# Fitting a helical minibinder to a mixed polar and nonpolar surface

A surface that sets charged groups among aromatic and aliphatic side chains poses a double problem. A partner gains by covering the nonpolar atoms, but it must also compensate each charge that it deprives of water. The target here, a calcium-binding protein from Nostocales (possibly one domain of it), presented such a surface across its strands and loops.

Target sequence: MTTEYYTGTSGDDYFNYTGPNNLYAQGLGGNDFIWGNNGRDIIYGNEGNDTLKGYLGDDLLYGGAGDDILNGFGSGVEYDDLYGGEGADTFVLGDASGAFYKGAGNSLGYAAIWDFDWTQGDKIQVFGSANDYTLKSYPNIGDSGVVDIYYKGDRIGLVNNTANVIISQDFIFV

The starting minibinder, 66 residues long: QAERMEAYLEGVPERYPDEEELLEYYRAFADAAERFREAPEDFELFFELRRRFHEFRGFFLDFLSQ

All structures and changes in binding described here were predicted by computation, and none was measured. The starting design met the target through helix 3, and each variant was made from the best design so far.

## Helix 3 and the target's strands

The first variant combined F47V with R50L, and the modelled interface deteriorated sharply. Binder F47 had rested against target R40 and I42, while binder R50 had formed a salt bridge with target D81. The variant could not be placed reliably on the target. Shrinking an aromatic contact while removing a charge pair probably cost too much, though the two effects could not be separated.

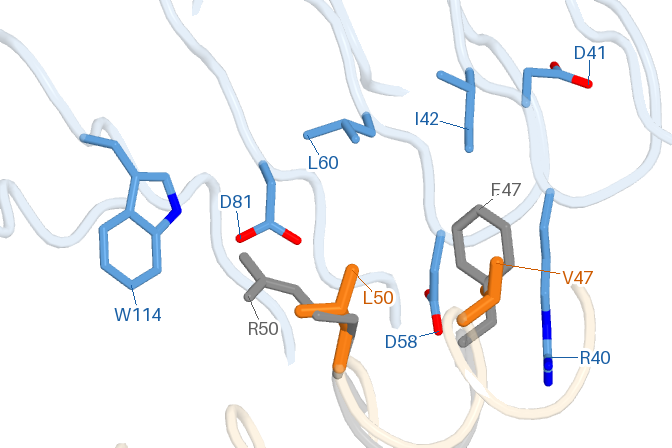
F47V and R50L are shown near target R40, I42 and D81, with old side chains gray, new ones orange and target residues blue. Each close-up shows one of several predicted models, with close polar atoms joined by dashes; the text follows the consensus of the predictions, so the two can differ.

With F43L and R57L, the modelled interface improved. Binder L43 only grazed target T3 and I42, where phenylalanine had packed against I42. Position 57 traded a hydrogen bond to target N160 for nonpolar contact with target L158, and binder Y8, on helix 1, gained contacts with target I141 and G142. This added packing may explain the gain. Both swaps were carried forward.

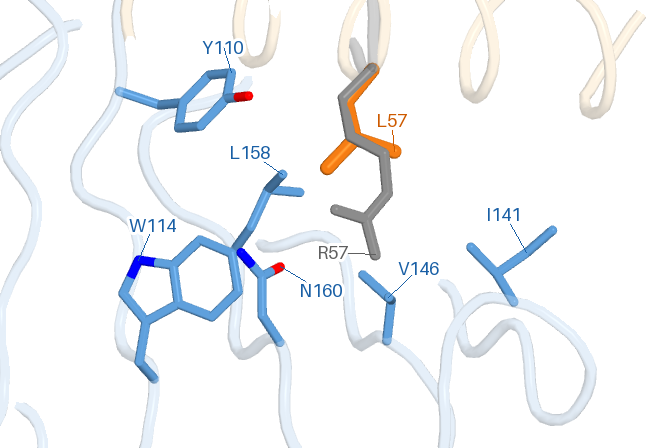
R57L is shown among target V146, L158 and N160.

R50H and S65A came next and improved the modelled interface again. Binder H50 stayed against target L60 and replaced arginine's salt bridge to target D81 with a hydrogen bond, suggesting that a compact polar ring could satisfy the carboxylate. Binder A65, like the serine, only brushed target K136 and Y138. Elsewhere, binder M5 reached target W114 and binder F47 reached target L60, although hydrogen bonds involving backbone were lost. Both swaps were kept.

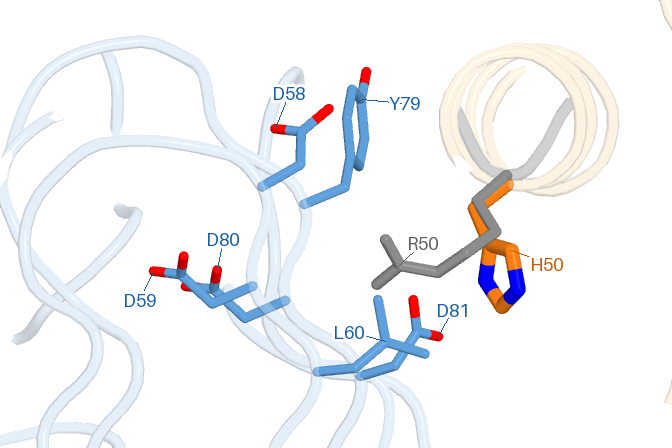
R50H is shown beside target L60 and D81.

When Y25K accompanied the reversal H50R, the modelled interface deteriorated. Position 25, on helix 2, had no lasting target contact in either form. Arginine recovered its salt bridge with target D81, but binder M5 left target W114 and binder Y8 left target I141 and G142. Together with the preceding variant, this suggested a preference for histidine, although neither comparison isolated it.

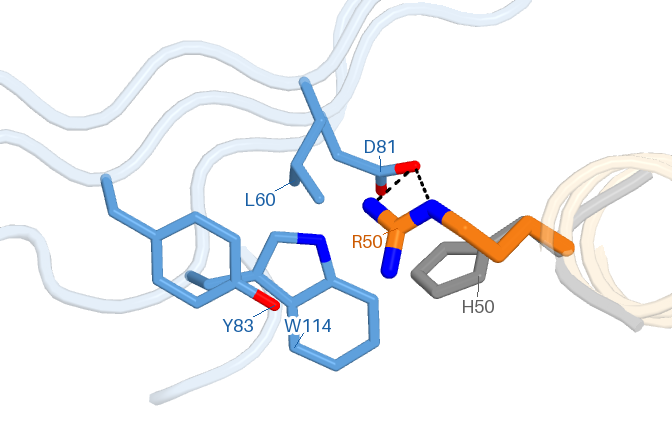
H50R is shown with target L60, D81 and Y83.

The pair R51H and D62Q made the modelled interface deteriorate. Binder H51 still lay against target Y79 but offered target D58 a hydrogen bond in place of a salt bridge. Binder Q62 gave up aspartate's salt bridge to target R155 and scarcely reached that residue. Complementary charge therefore seemed useful at one or both positions.

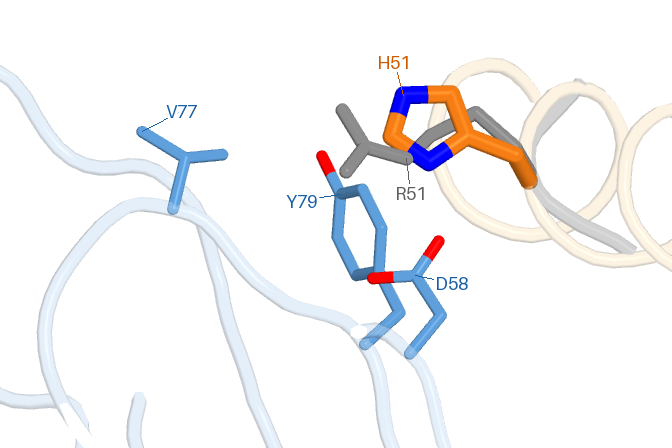
R51H is shown near target D58, V77 and Y79.

## The rim and the centre of the contact

After Q1G and L64G, the modelled interface deteriorated greatly. Binder Q1 had only skimmed target Y83, whereas binder L64 had covered target Y138 and I141. Neither glycine held a steady contact, and binder M5 lost target W114, although binder A65 settled against target Y138. Losing leucine was the likelier cause, since glycine supplies no side chain and tends to loosen a helix.

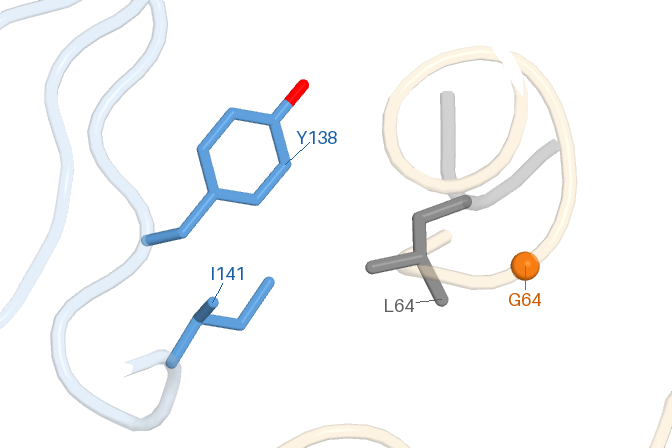
L64G is shown beside target Y138 and I141.

A variant carrying H54W and A65I showed a large deterioration of the modelled interface. Binder H54 had nestled among target Y79, D81 and Y110, hydrogen bonding to the last two. Tryptophan additionally reached target A112, W114 and L158, and binder I65 packed against target Y138. However, the side-chain hydrogen bond to target Y110 disappeared, as did packing by binder M5 and Y8. The larger ring may have gained its contacts at the expense of helix 1.

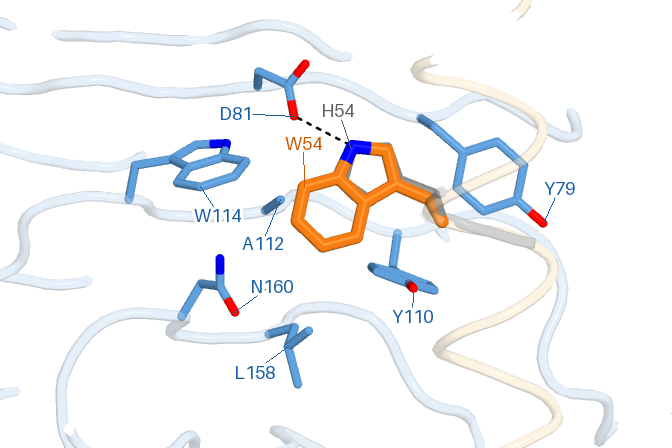
H54W is shown among target Y79, D81, Y110 and W114.

R4Q was then paired with L64G, and the modelled interface deteriorated. Binder R4 had lain against target W114 and hydrogen bonded to its backbone, while glutamine merely brushed target D143. Binder G64 again abandoned target Y138 and I141. Two setbacks sharing L64G pointed toward a role for leucine, but the loss of arginine could also have contributed here.

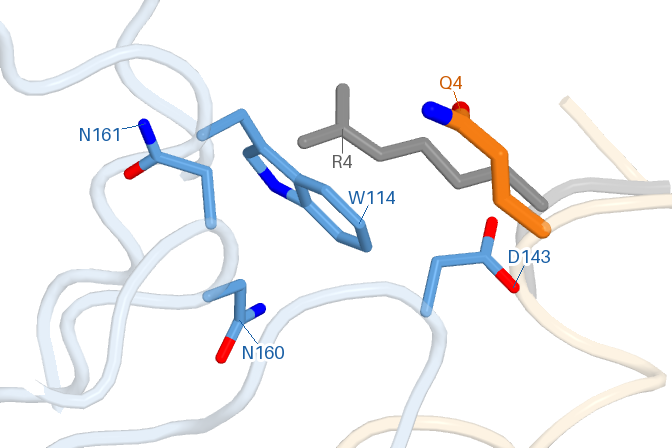
R4Q is shown with target W114 and D143.

Swapping in Y8R and R51E caused a steep deterioration of the modelled interface. Binder Y8 had contacted target I141, G142 and V146 and hydrogen bonded to the backbone of target N160; arginine maintained none of this. Binder E51 remained on target Y79 but put a negative charge near target D58, presumably turning attraction into repulsion. The salt bridge between binder E44 and target R40 also vanished.

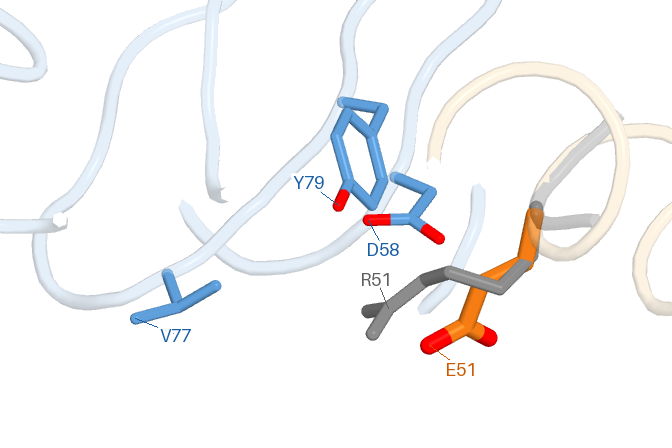
R51E is shown beside target D58 and Y79.

With R35E and G58P, the modelled interface deteriorated markedly. Position 35, on helix 2, made no persistent target contact before or after. Binder G58 had formed a hydrogen bond through its backbone to target R155, which proline replaced with packing against target Y110 and R155. Binder L61 lost target L158, and binder D62 came near the like charge of target D148. Proline, which lacks an amide hydrogen, plausibly distorted helix 3.

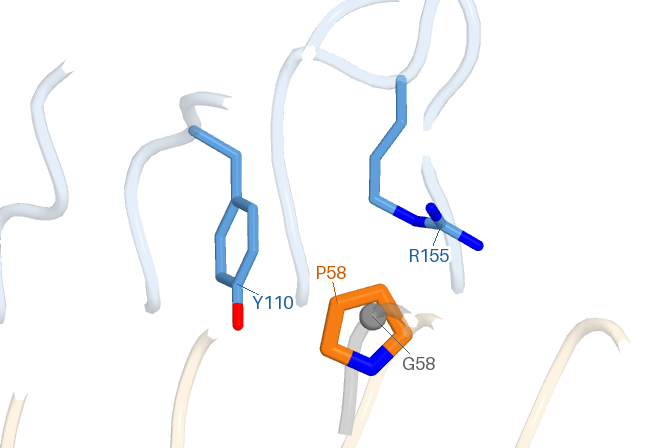
G58P is shown with target Y110 and R155.

## The nonpolar patch beneath helices 1 and 3

Q1S together with L57F brought a large deterioration of the modelled interface. Serine dropped the faint contact with target Y83. Phenylalanine kept leucine's contact with target L158 and extended to target I141 and V146, while binder Y8 lost I141 and binder M5 lost target W114. The ring may have competed for surface that helix 1 already covered.

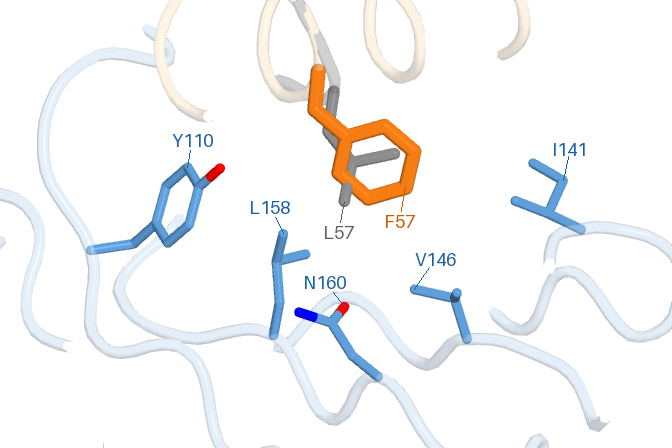
L57F is shown among target I141, V146 and L158.

The next swaps were R4V and D62E, and the modelled interface deteriorated severely. Valine lost both of arginine's interactions with target W114, and binder M5 and Y8 shed packing as well. Binder E62 preserved the salt bridge to target R155 and added a hydrogen bond to target S107. The loosening of helix 1 thus seemed the more probable cause.

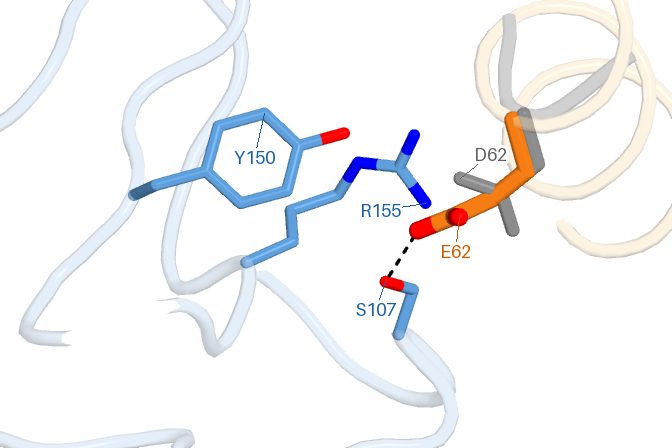
D62E is shown near target S107, Y150 and R155.

Under Y8N and L64Y, the modelled interface deteriorated substantially. The small, polar asparagine held none of tyrosine's contacts with target I141, G142, V146 and N160. Binder Y64 still rested on target Y138 and I141, as leucine had. The contacts therefore implicated the missing ring at position 8, without excluding a cost from extra bulk at 64.

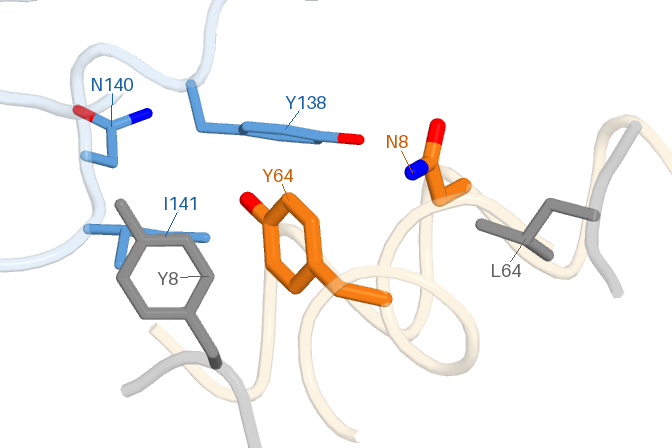
Y8N and L64Y are shown with target Y138, N140 and I141, the old binder overlaid on the new pose.

Introducing L57F with L64F made the modelled interface deteriorate sharply. Binder F57 again spread over target I141, V146 and L158, and binder Y8 again lost I141. Binder F64 retained target I141 but left target Y138. A new hydrogen bond from binder D62 to target Y150 did not offset the changes. The repeated pattern supported crowding by F57, although that swap was never tested alone.

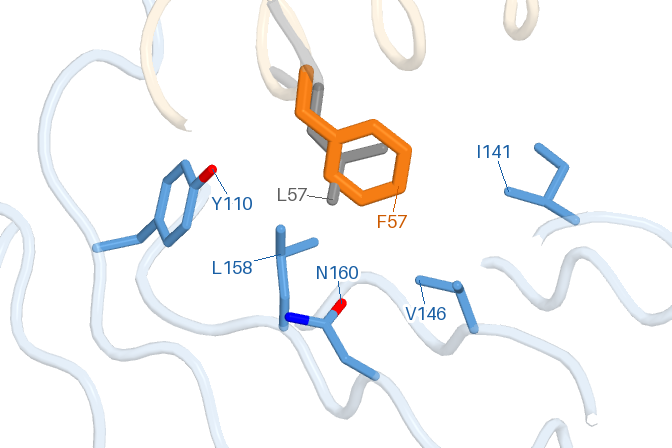
L57F is shown with target Y110, I141, V146 and L158.

A7P and D62R were tried together, and the modelled interface deteriorated greatly. Proline lost alanine's light touch on target G142 and D143. Binder R62 hydrogen bonded to target S107 and lay against target R155, with which it could form no salt bridge. The binder shifted on the target, and its M5 and Y8 lost packing. A disturbed helix 1, the charge reversal or both could have been responsible.

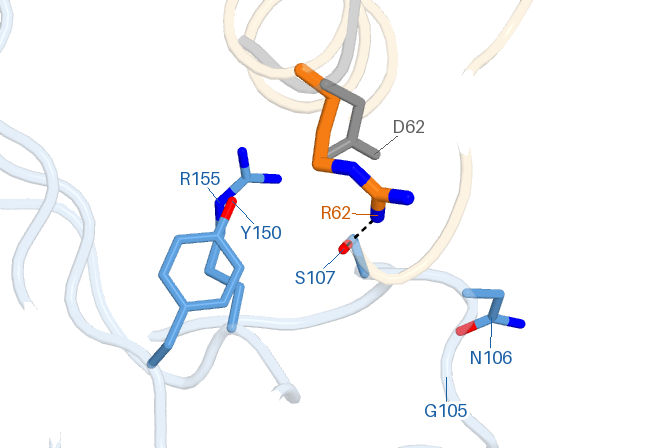
D62R is shown beside target S107, Y150 and R155.

The combination of F53L and L61P produced a severe deterioration of the modelled interface. Binder F53 had leaned on target W114, and binder L61 on target Y138 and L158. No dependable bound arrangement emerged, so new contacts could not be assigned. Removing an aromatic contact while placing proline within helix 3 may have undermined both packing and shape.

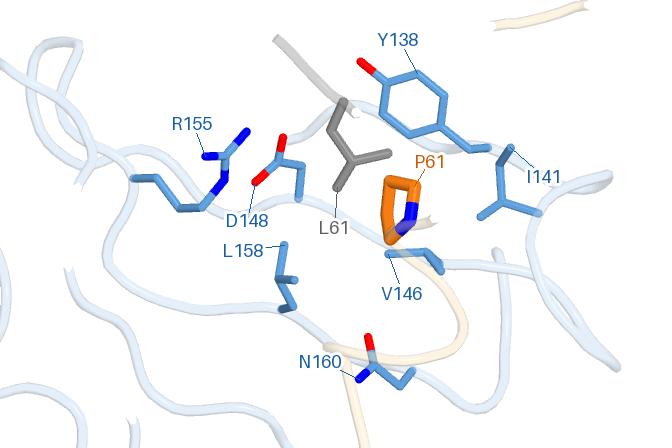
L61P is shown near target Y138, V146 and L158, with the variant superimposed on the earlier design's pose.

With Y8F and F46I, the modelled interface improved. Binder F8 gave up the hydrogen bond to the backbone of target N160, kept target I141, G142 and V146, and added packing against target W114 and N160. A ring without a hydroxyl may have fitted this largely nonpolar patch better. Binder I46 only grazed target L60, which phenylalanine had covered. Binder L43 settled on target T3, binder H50 exchanged its hydrogen bond to target D81 for packing, and binder L64 lost target I141. Both swaps were kept, and neither could be credited alone.

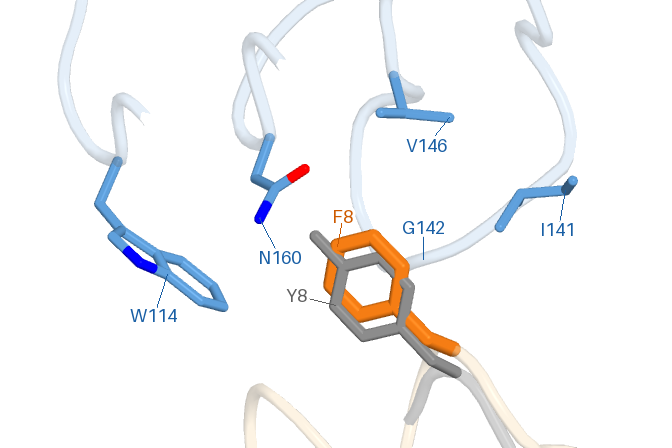
Y8F is shown among target W114, I141, G142, V146 and N160.

## The whole interface

This last variant was the best overall. It carried Y8F, F43L, F46I, R50H, R57L and S65A, and its modelled interface was confidently predicted and greatly improved over the start.

Final sequence: QAERMEAFLEGVPERYPDEEELLEYYRAFADAAERFREAPEDLELIFELHRRFHEFLGFFLDFLAQ

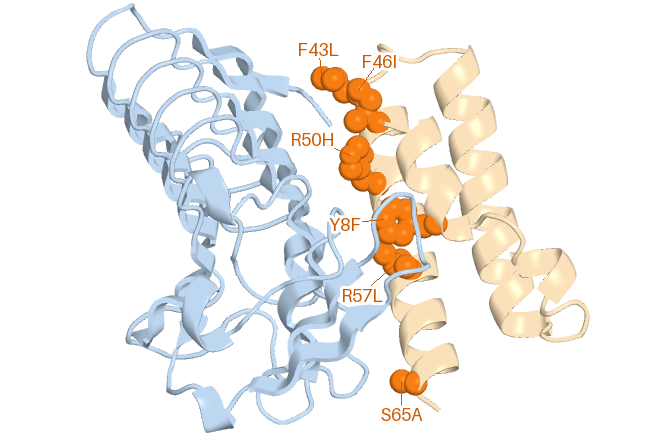
The final complex is shown with the target pale blue, the binder pale orange and side chains that differ from the start as orange spheres.

Because swaps came in pairs, preferences at single positions remained inferences. Along binder helix 3, the predictions favored aromatic F47 over target R40, I42 and L60, aromatic F53 against target W114, and compact histidines at 50 and 54 beside target D81. Leucines at binder 57, 61 and 64 suited the patch around target Y138 and L158, while binder G58 offered its backbone to target R155. The favored charges were complementary, with binder E44, R51 and D62 facing target R40, D58 and R155, respectively.

On binder helix 1, the predictions favored R4 and M5 against target W114, and an aromatic ring at 8 against target I141, G142 and V146. They disfavored variants with proline in either contacting helix, neutralized or reversed charges at 51 and 62, glycine at 64, or larger rings at 54, 57 and 64. The best predicted fit came from side chains that matched the target's charges and covered its nonpolar surface while leaving room for both helices.